Designing a nanobody against a LITAF domain-containing protein

The target is a LITAF domain-containing protein from Secundilactobacillus pentosiphilus, or possibly one domain of it. The site consists of strands and adjoining loops that mix aromatic, small and polar residues.

Target sequence: MTETKEQQGCPYCHEPFKNLLVEPGIAEYITLTGNIYSLTTEIANFGFTNFPLSYCPCCGRKLGDHD

Starting nanobody sequence: QVQLVETGGGLVQAGGSLRLSCATSGFSSNNYFTGWYRQAPGKERELVASIFANGNTAYADSVKGRFTISRDNAKNTISLEMNSLKPDDTAVYYCNIQSYDDYYYENWGQGTQVTVSS

Computed backbone of the complex, before any changes:
């Protein structure tokens, strides 16, 4: 499976991971920990949650299975 | 438990500037949220400026373009630079920090009073 040029350069699923959403009390962005990509939601005064991702929600790049 | 000490408040005329500082007991990592909140008499505490764990910032619409949040991990300080101050900015300002590496609990300092006269 071949990545497009947009997928290869997507700032949301490559470090340093641009935010998908930013408001004063909440941010969403992708994190990579131990080869697992996750959608991280950071919530002021609560903490954060992580939802594992197989594909980038912005560009559709398959995550974690190539290379 | 993180200790928070806010300083830099005072009385200024409308249009003036202040720089608030928040001294913290420090963190062993960069995985934390930082916010400046304010509370005017009879109102709820309002989050006005944020730095997220990834380093990005966000601001309430009421302060955008006038306030700048920053942090200096080497000095364990968080700052709020306030420009073009308005009487409506009058409040007690609090910093708050939440580490994602530990079990967290909300922790508030005494705050610092900002009073903007017309």

Residues are numbered sequentially along each chain, not by an antibody scheme. All structures and outcomes here are computed predictions, untested by experiment. Each trial modifies the current lead, initially the starting nanobody.

1. Problem: What does F33I + Y104R do? Solution: It is predicted to impair binding. In the current lead, binder Phe33 rests against target Ala44, while binder Tyr104 has no stable partner. The variant cannot be placed reliably, so contacts do not explain the loss.

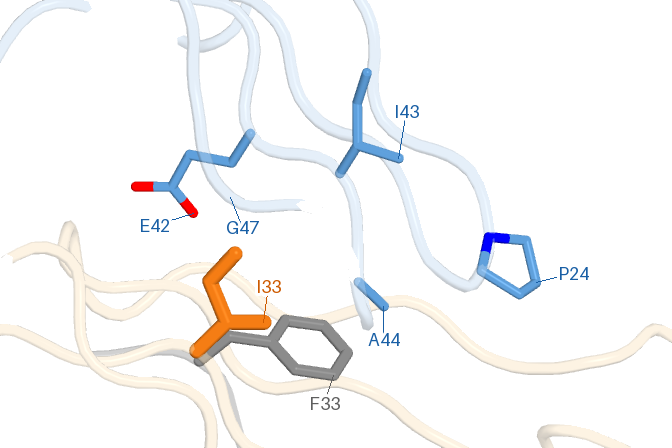
F33I near target Glu42, Ile43 and Ala44, with the old side chain gray, the new one orange and target residues blue. These views use one predicted model apiece and draw its polar contacts as dashes; the text counts only contacts that most of the models share.

2. Problem: How does N31L + F52L + Y100Q fare? Solution: This is a predicted loss. Binder Asn31 only grazes the target, but Phe52 covers target Gly25 to Ala27 and Glu42, and binder Tyr100 hydrogen-bonds to Glu42. Removing two aromatic rings may cost packing, although the variant's position is too uncertain to tell.

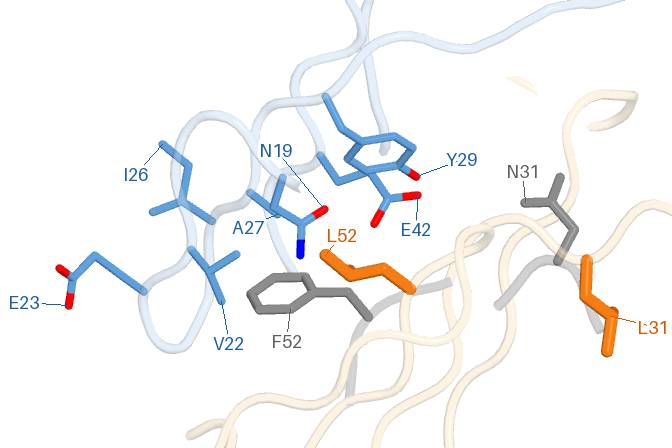
F52L + N31L, with target Ile26, Ala27, Tyr29 and Glu42.

3. Problem: What follows from A53M + Q98D? Solution: A large predicted gain makes this the current lead. Binder Met53 keeps alanine's backbone hydrogen bond to target Glu42 and adds packing against Glu42 and Phe48. Binder Asp98 gives up glutamine's bond to the target Asn45 backbone. Methionine's longer, flexible side chain plausibly fills unused space, but neither mutation is tested alone.

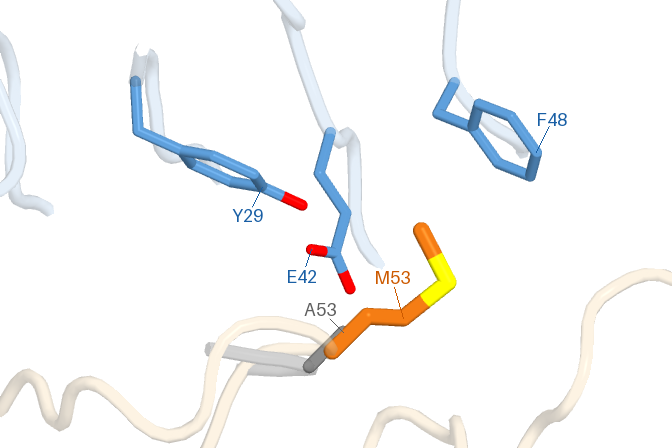
A53M beside target Tyr29, Glu42 and Phe48.

4. Problem: How does Y100R + Y105P affect binding? Solution: The variant is predicted to bind far more weakly. In the binder's CDR3 loop, Tyr100 hydrogen-bonds to target Glu42 and lies along Asn45 to Phe48, whereas arginine merely brushes Phe48. Binder Pro105 loses tyrosine's contact with target Asn45 and may also constrain the loop.

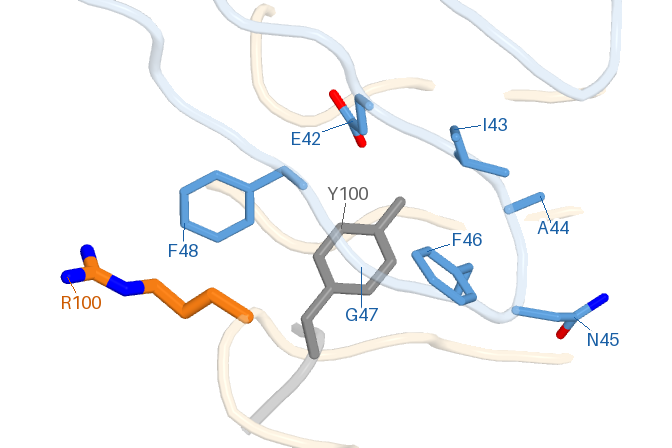
Y100R with target Glu42 through Phe48.

5. Problem: What happens with S50N + N56S + Y104F? Solution: It is predicted to improve binding and becomes the current lead. Binder residue 50 switches its hydrogen bond from the backbone of target Pro24 to that of Gly25. Binder Ser56 keeps the bond to target Asn19 but loses that to Phe17. Binder Phe104 now packs against target Phe46, and their backbones hydrogen-bond. The whole nanobody shifts, so no single mutation can take the credit.

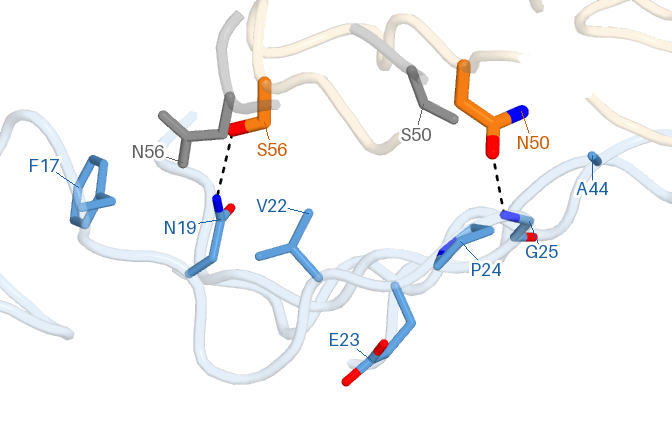
N56S + S50N, with target Phe17, Asn19, Pro24 and Gly25.

6. Problem: What is the effect of F33Y + Y100L? Solution: The pair is predicted to be damaging. Binder Tyr33 gains contact with target Ala44, and binder Leu100 still meets target Phe48. However, binder Tyr32 leaves Phe48, and target Phe46 loses its packing with binder Tyr103 and its backbone bond to Phe104. Leucine may support this region less well than a flat ring.

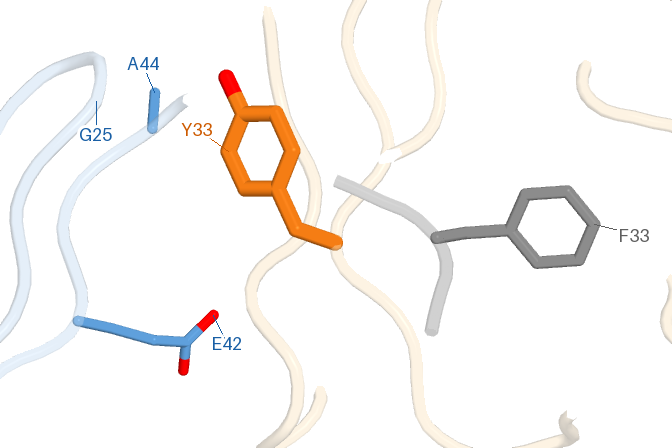
F33Y near target Gly25, Glu42 and Ala44.

7. Problem: How does F33Y + N50S compare? Solution: It is predicted to be tolerated, and the current lead stays. Binder Tyr33 again reaches target Ala44, while binder Ser50 preserves the bond to target Gly25. The same three contacts disappear as in trial 6, but binder Tyr100 regains its bond to target Glu42. Leucine cannot form that bond, which may explain the difference.

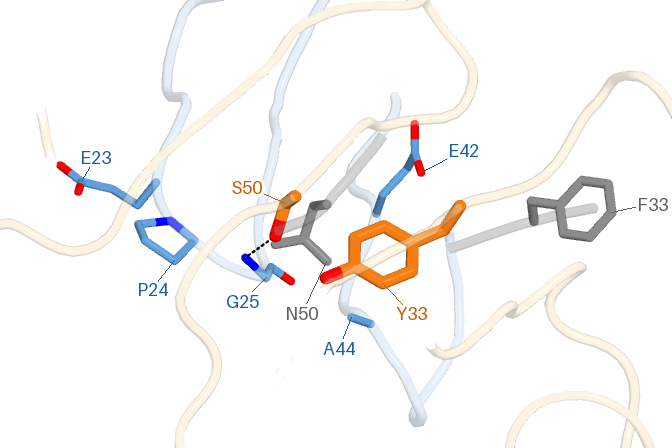
N50S + F33Y, with target Pro24, Gly25, Glu42 and Ala44.

8. Problem: What comes of Y103S + F104Y? Solution: Predicted binding is about unchanged, and neither mutation is kept. Binder residue 103 loses contact with target Phe46 and Gly47, and residue 104 also lets go of Phe46. Binder Tyr37 gains packing against target Asn45. These CDR3 contacts therefore appear replaceable.

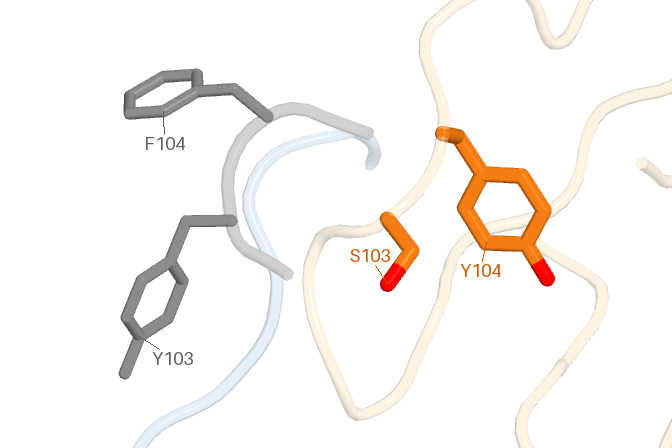
Y103S + F104Y, with the old binder laid onto the new pose and no target residue near enough to draw.

9. Problem: Where does N50S + E106S leave the design? Solution: The prediction is neutral, so the current lead stands. Binder Ser50 bonds to the target Gly25 backbone as asparagine does, suggesting that a small polar group suffices. Binder residue 106 makes no lasting contact in either form.

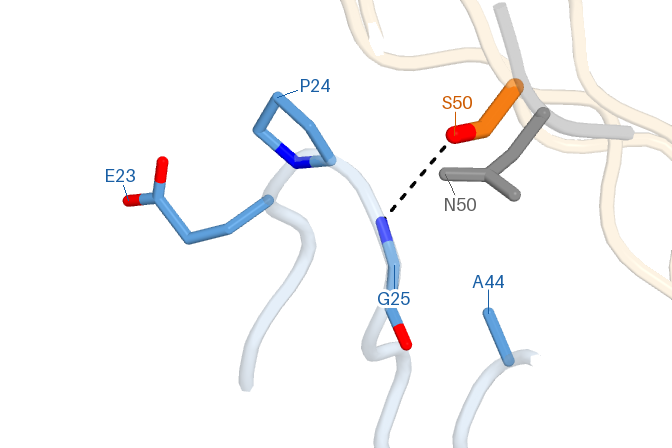
N50S near target Glu23, Pro24 and Gly25.

10. Problem: What does Y32H + N54T + N96Q bring? Solution: It brings a large predicted loss. Binder His32 and Thr54 retain packing against target Phe48 and Tyr29, respectively. Two hydrogen bonds vanish, however: binder Asn54 to target Asn19, and binder Asn96 to target Asn45. Both replacements are polar, so reach and geometry probably matter beyond polarity alone.

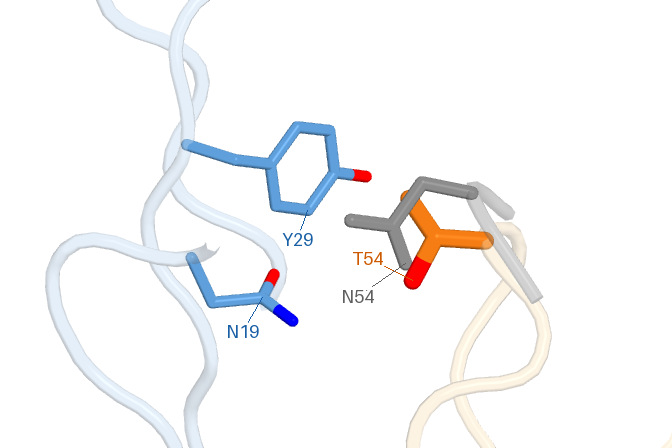
N54T beside target Asn19 and Tyr29.

11. Problem: How does the design respond to N54L + F104W? Solution: The pair is predicted to impair binding severely. Leucine lacks the amide through which binder Asn54 bonds to target Asn19, and tryptophan adds bulk where binder Phe104 meets target Phe46. Either could contribute, but no reliable arrangement emerges to show the new contacts.

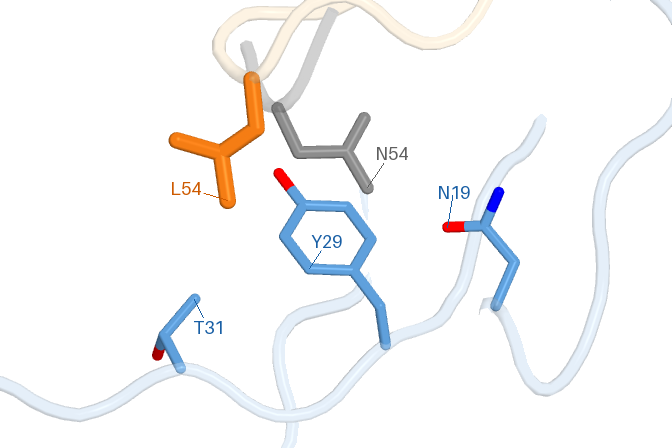
N54L laid onto the earlier design's pose, with target Asn19, Tyr29 and Thr31.

12. Problem: What results from F52W + Y103P? Solution: The variant is predicted to bind more weakly. Binder Trp52 keeps most of phenylalanine's contacts but trades target Val22 for Ala44. Binder Pro103 scarcely reaches target Phe46, and the neighboring backbone bond from binder Phe104 disappears. Trial 8 tolerates similar CDR3 losses, so the larger ring or proline's rigidity may be responsible.

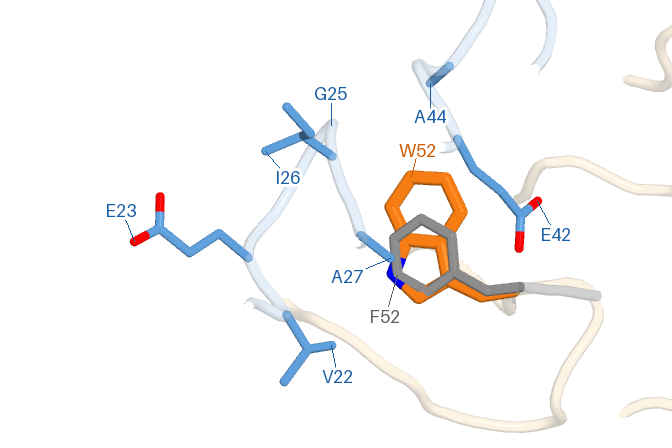
F52W among target Val22, Ile26, Glu42 and Ala44.

13. Problem: How does N54L + Y103G + F104L perform? Solution: It is predicted to be highly damaging. Binder Leu54 still touches target Tyr29 but cannot bond to Asn19. Binder Gly103 loses tyrosine's contacts, while Leu104 rests on target Asn45 and Phe46 without the backbone bond. Given trial 8, position 54 is the likelier cause, though glycine may also loosen the loop.

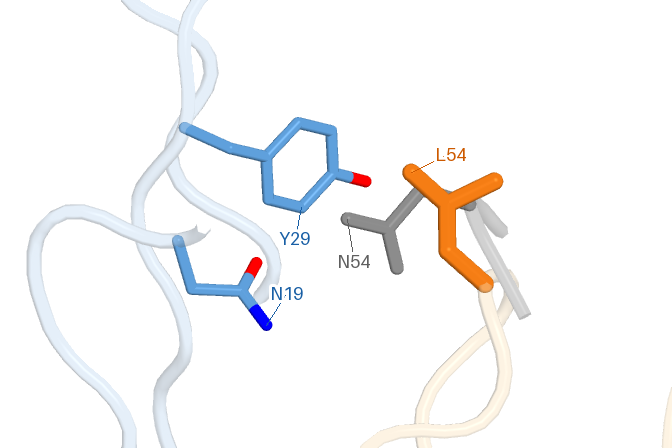
N54L beside target Asn19 and Tyr29.

14. Problem: What is the outcome of N50T + S56T? Solution: The pair is predicted to be tolerated, without displacing the current lead. Binder Thr50 and Thr56 preserve the hydrogen bonds to target Gly25 and Asn19. They also add packing, perhaps offset by losses elsewhere, including the bond from binder Tyr37 to target Asn45.

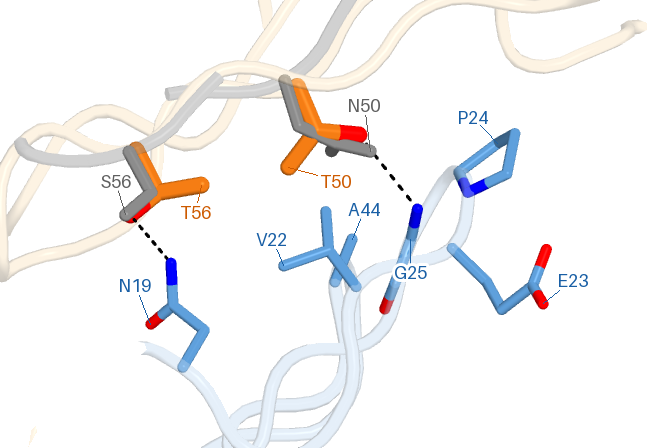
N50T + S56T, with target Asn19, Val22 and Gly25.

15. Problem: What does N54L + S56T do? Solution: Much weaker binding is predicted. Binder Thr56 keeps its bond to target Asn19, but binder Leu54 retains only the packing against target Tyr29. Because S56T is tolerated in trial 14, the missing hydrogen bond from position 54 is the most plausible cause.

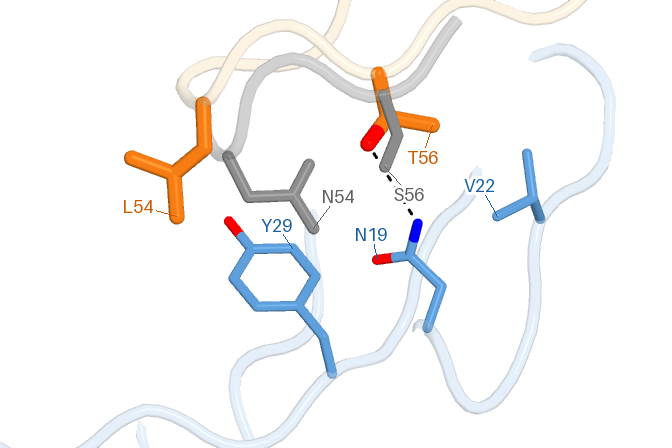
N54L + S56T, with target Asn19, Val22 and Tyr29.

16. Problem: How does M53Y + D98Y fare? Solution: The result is a predicted loss. Binder Tyr53 keeps methionine's contacts with target Glu42 and Phe48. Binder Tyr98 packs against target Phe46, which aspartate only skims, while binder Tyr103 and Phe104 lose interactions there. Such losses are tolerated elsewhere, so the contacts alone do not explain this result.

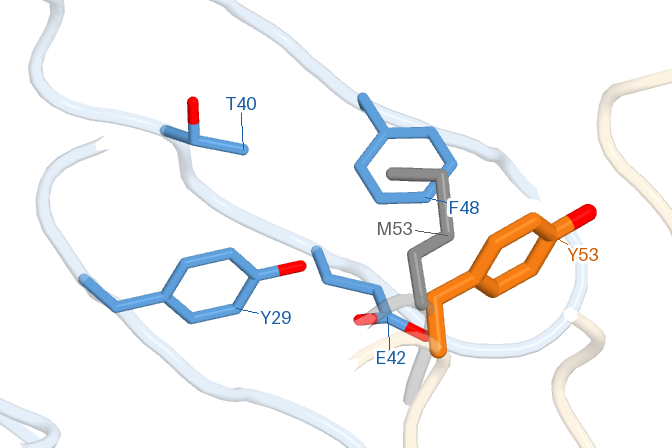
M53Y near target Tyr29, Thr40, Glu42 and Phe48.

The best design overall comes from trial 5 and carries S50N + A53M + N56S + Q98D + Y104F. It represents a large predicted gain over the start, with moderate confidence in the modelled interface.

Final nanobody sequence: QVQLVETGGGLVQAGGSLRLSCATSGFSSNNYFTGWYRQAPGKERELVANIFMNGSTAYADSVKGRFTISRDNAKNTISLEMNSLKPDDTAVYYCNIDSYDDYFYENWGQGTQVTVSS

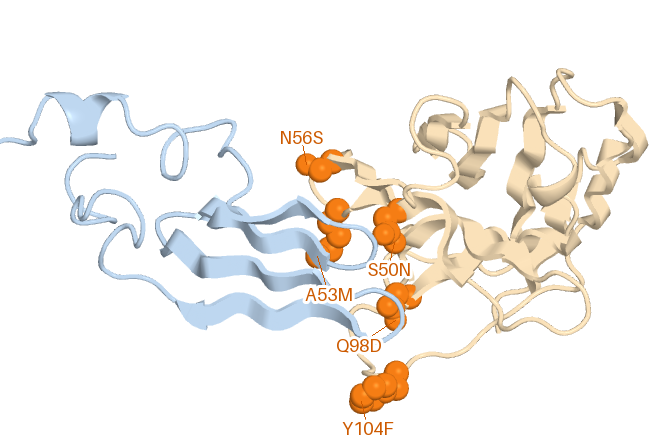
The final complex, with the target pale blue, the binder pale orange and side chains that differ from the start as orange spheres.

The predictions favor an interface built around the binder's CDR2 loop. Asn54 supplies an amide for target Asn19, binder Phe52 spreads a ring across target Val22, Gly25 to Ala27 and Glu42, and binder Met53, introduced with Asp98, offers flexible packing against target Glu42 and Phe48. Compact hydrogen-bonding side chains suit binder positions 50 and 56. In CDR3, tyrosine is favored at 100, whereas the contacts of 103 and 104 appear more negotiable.

The clearest thing to avoid is replacing binder Asn54, since every such variant shows a large predicted loss. Replacing Phe52 or Tyr100, putting proline into CDR3, or placing tyrosines at both 53 and 98 is also disfavored, although each of these lessons rests on mutations made in combination.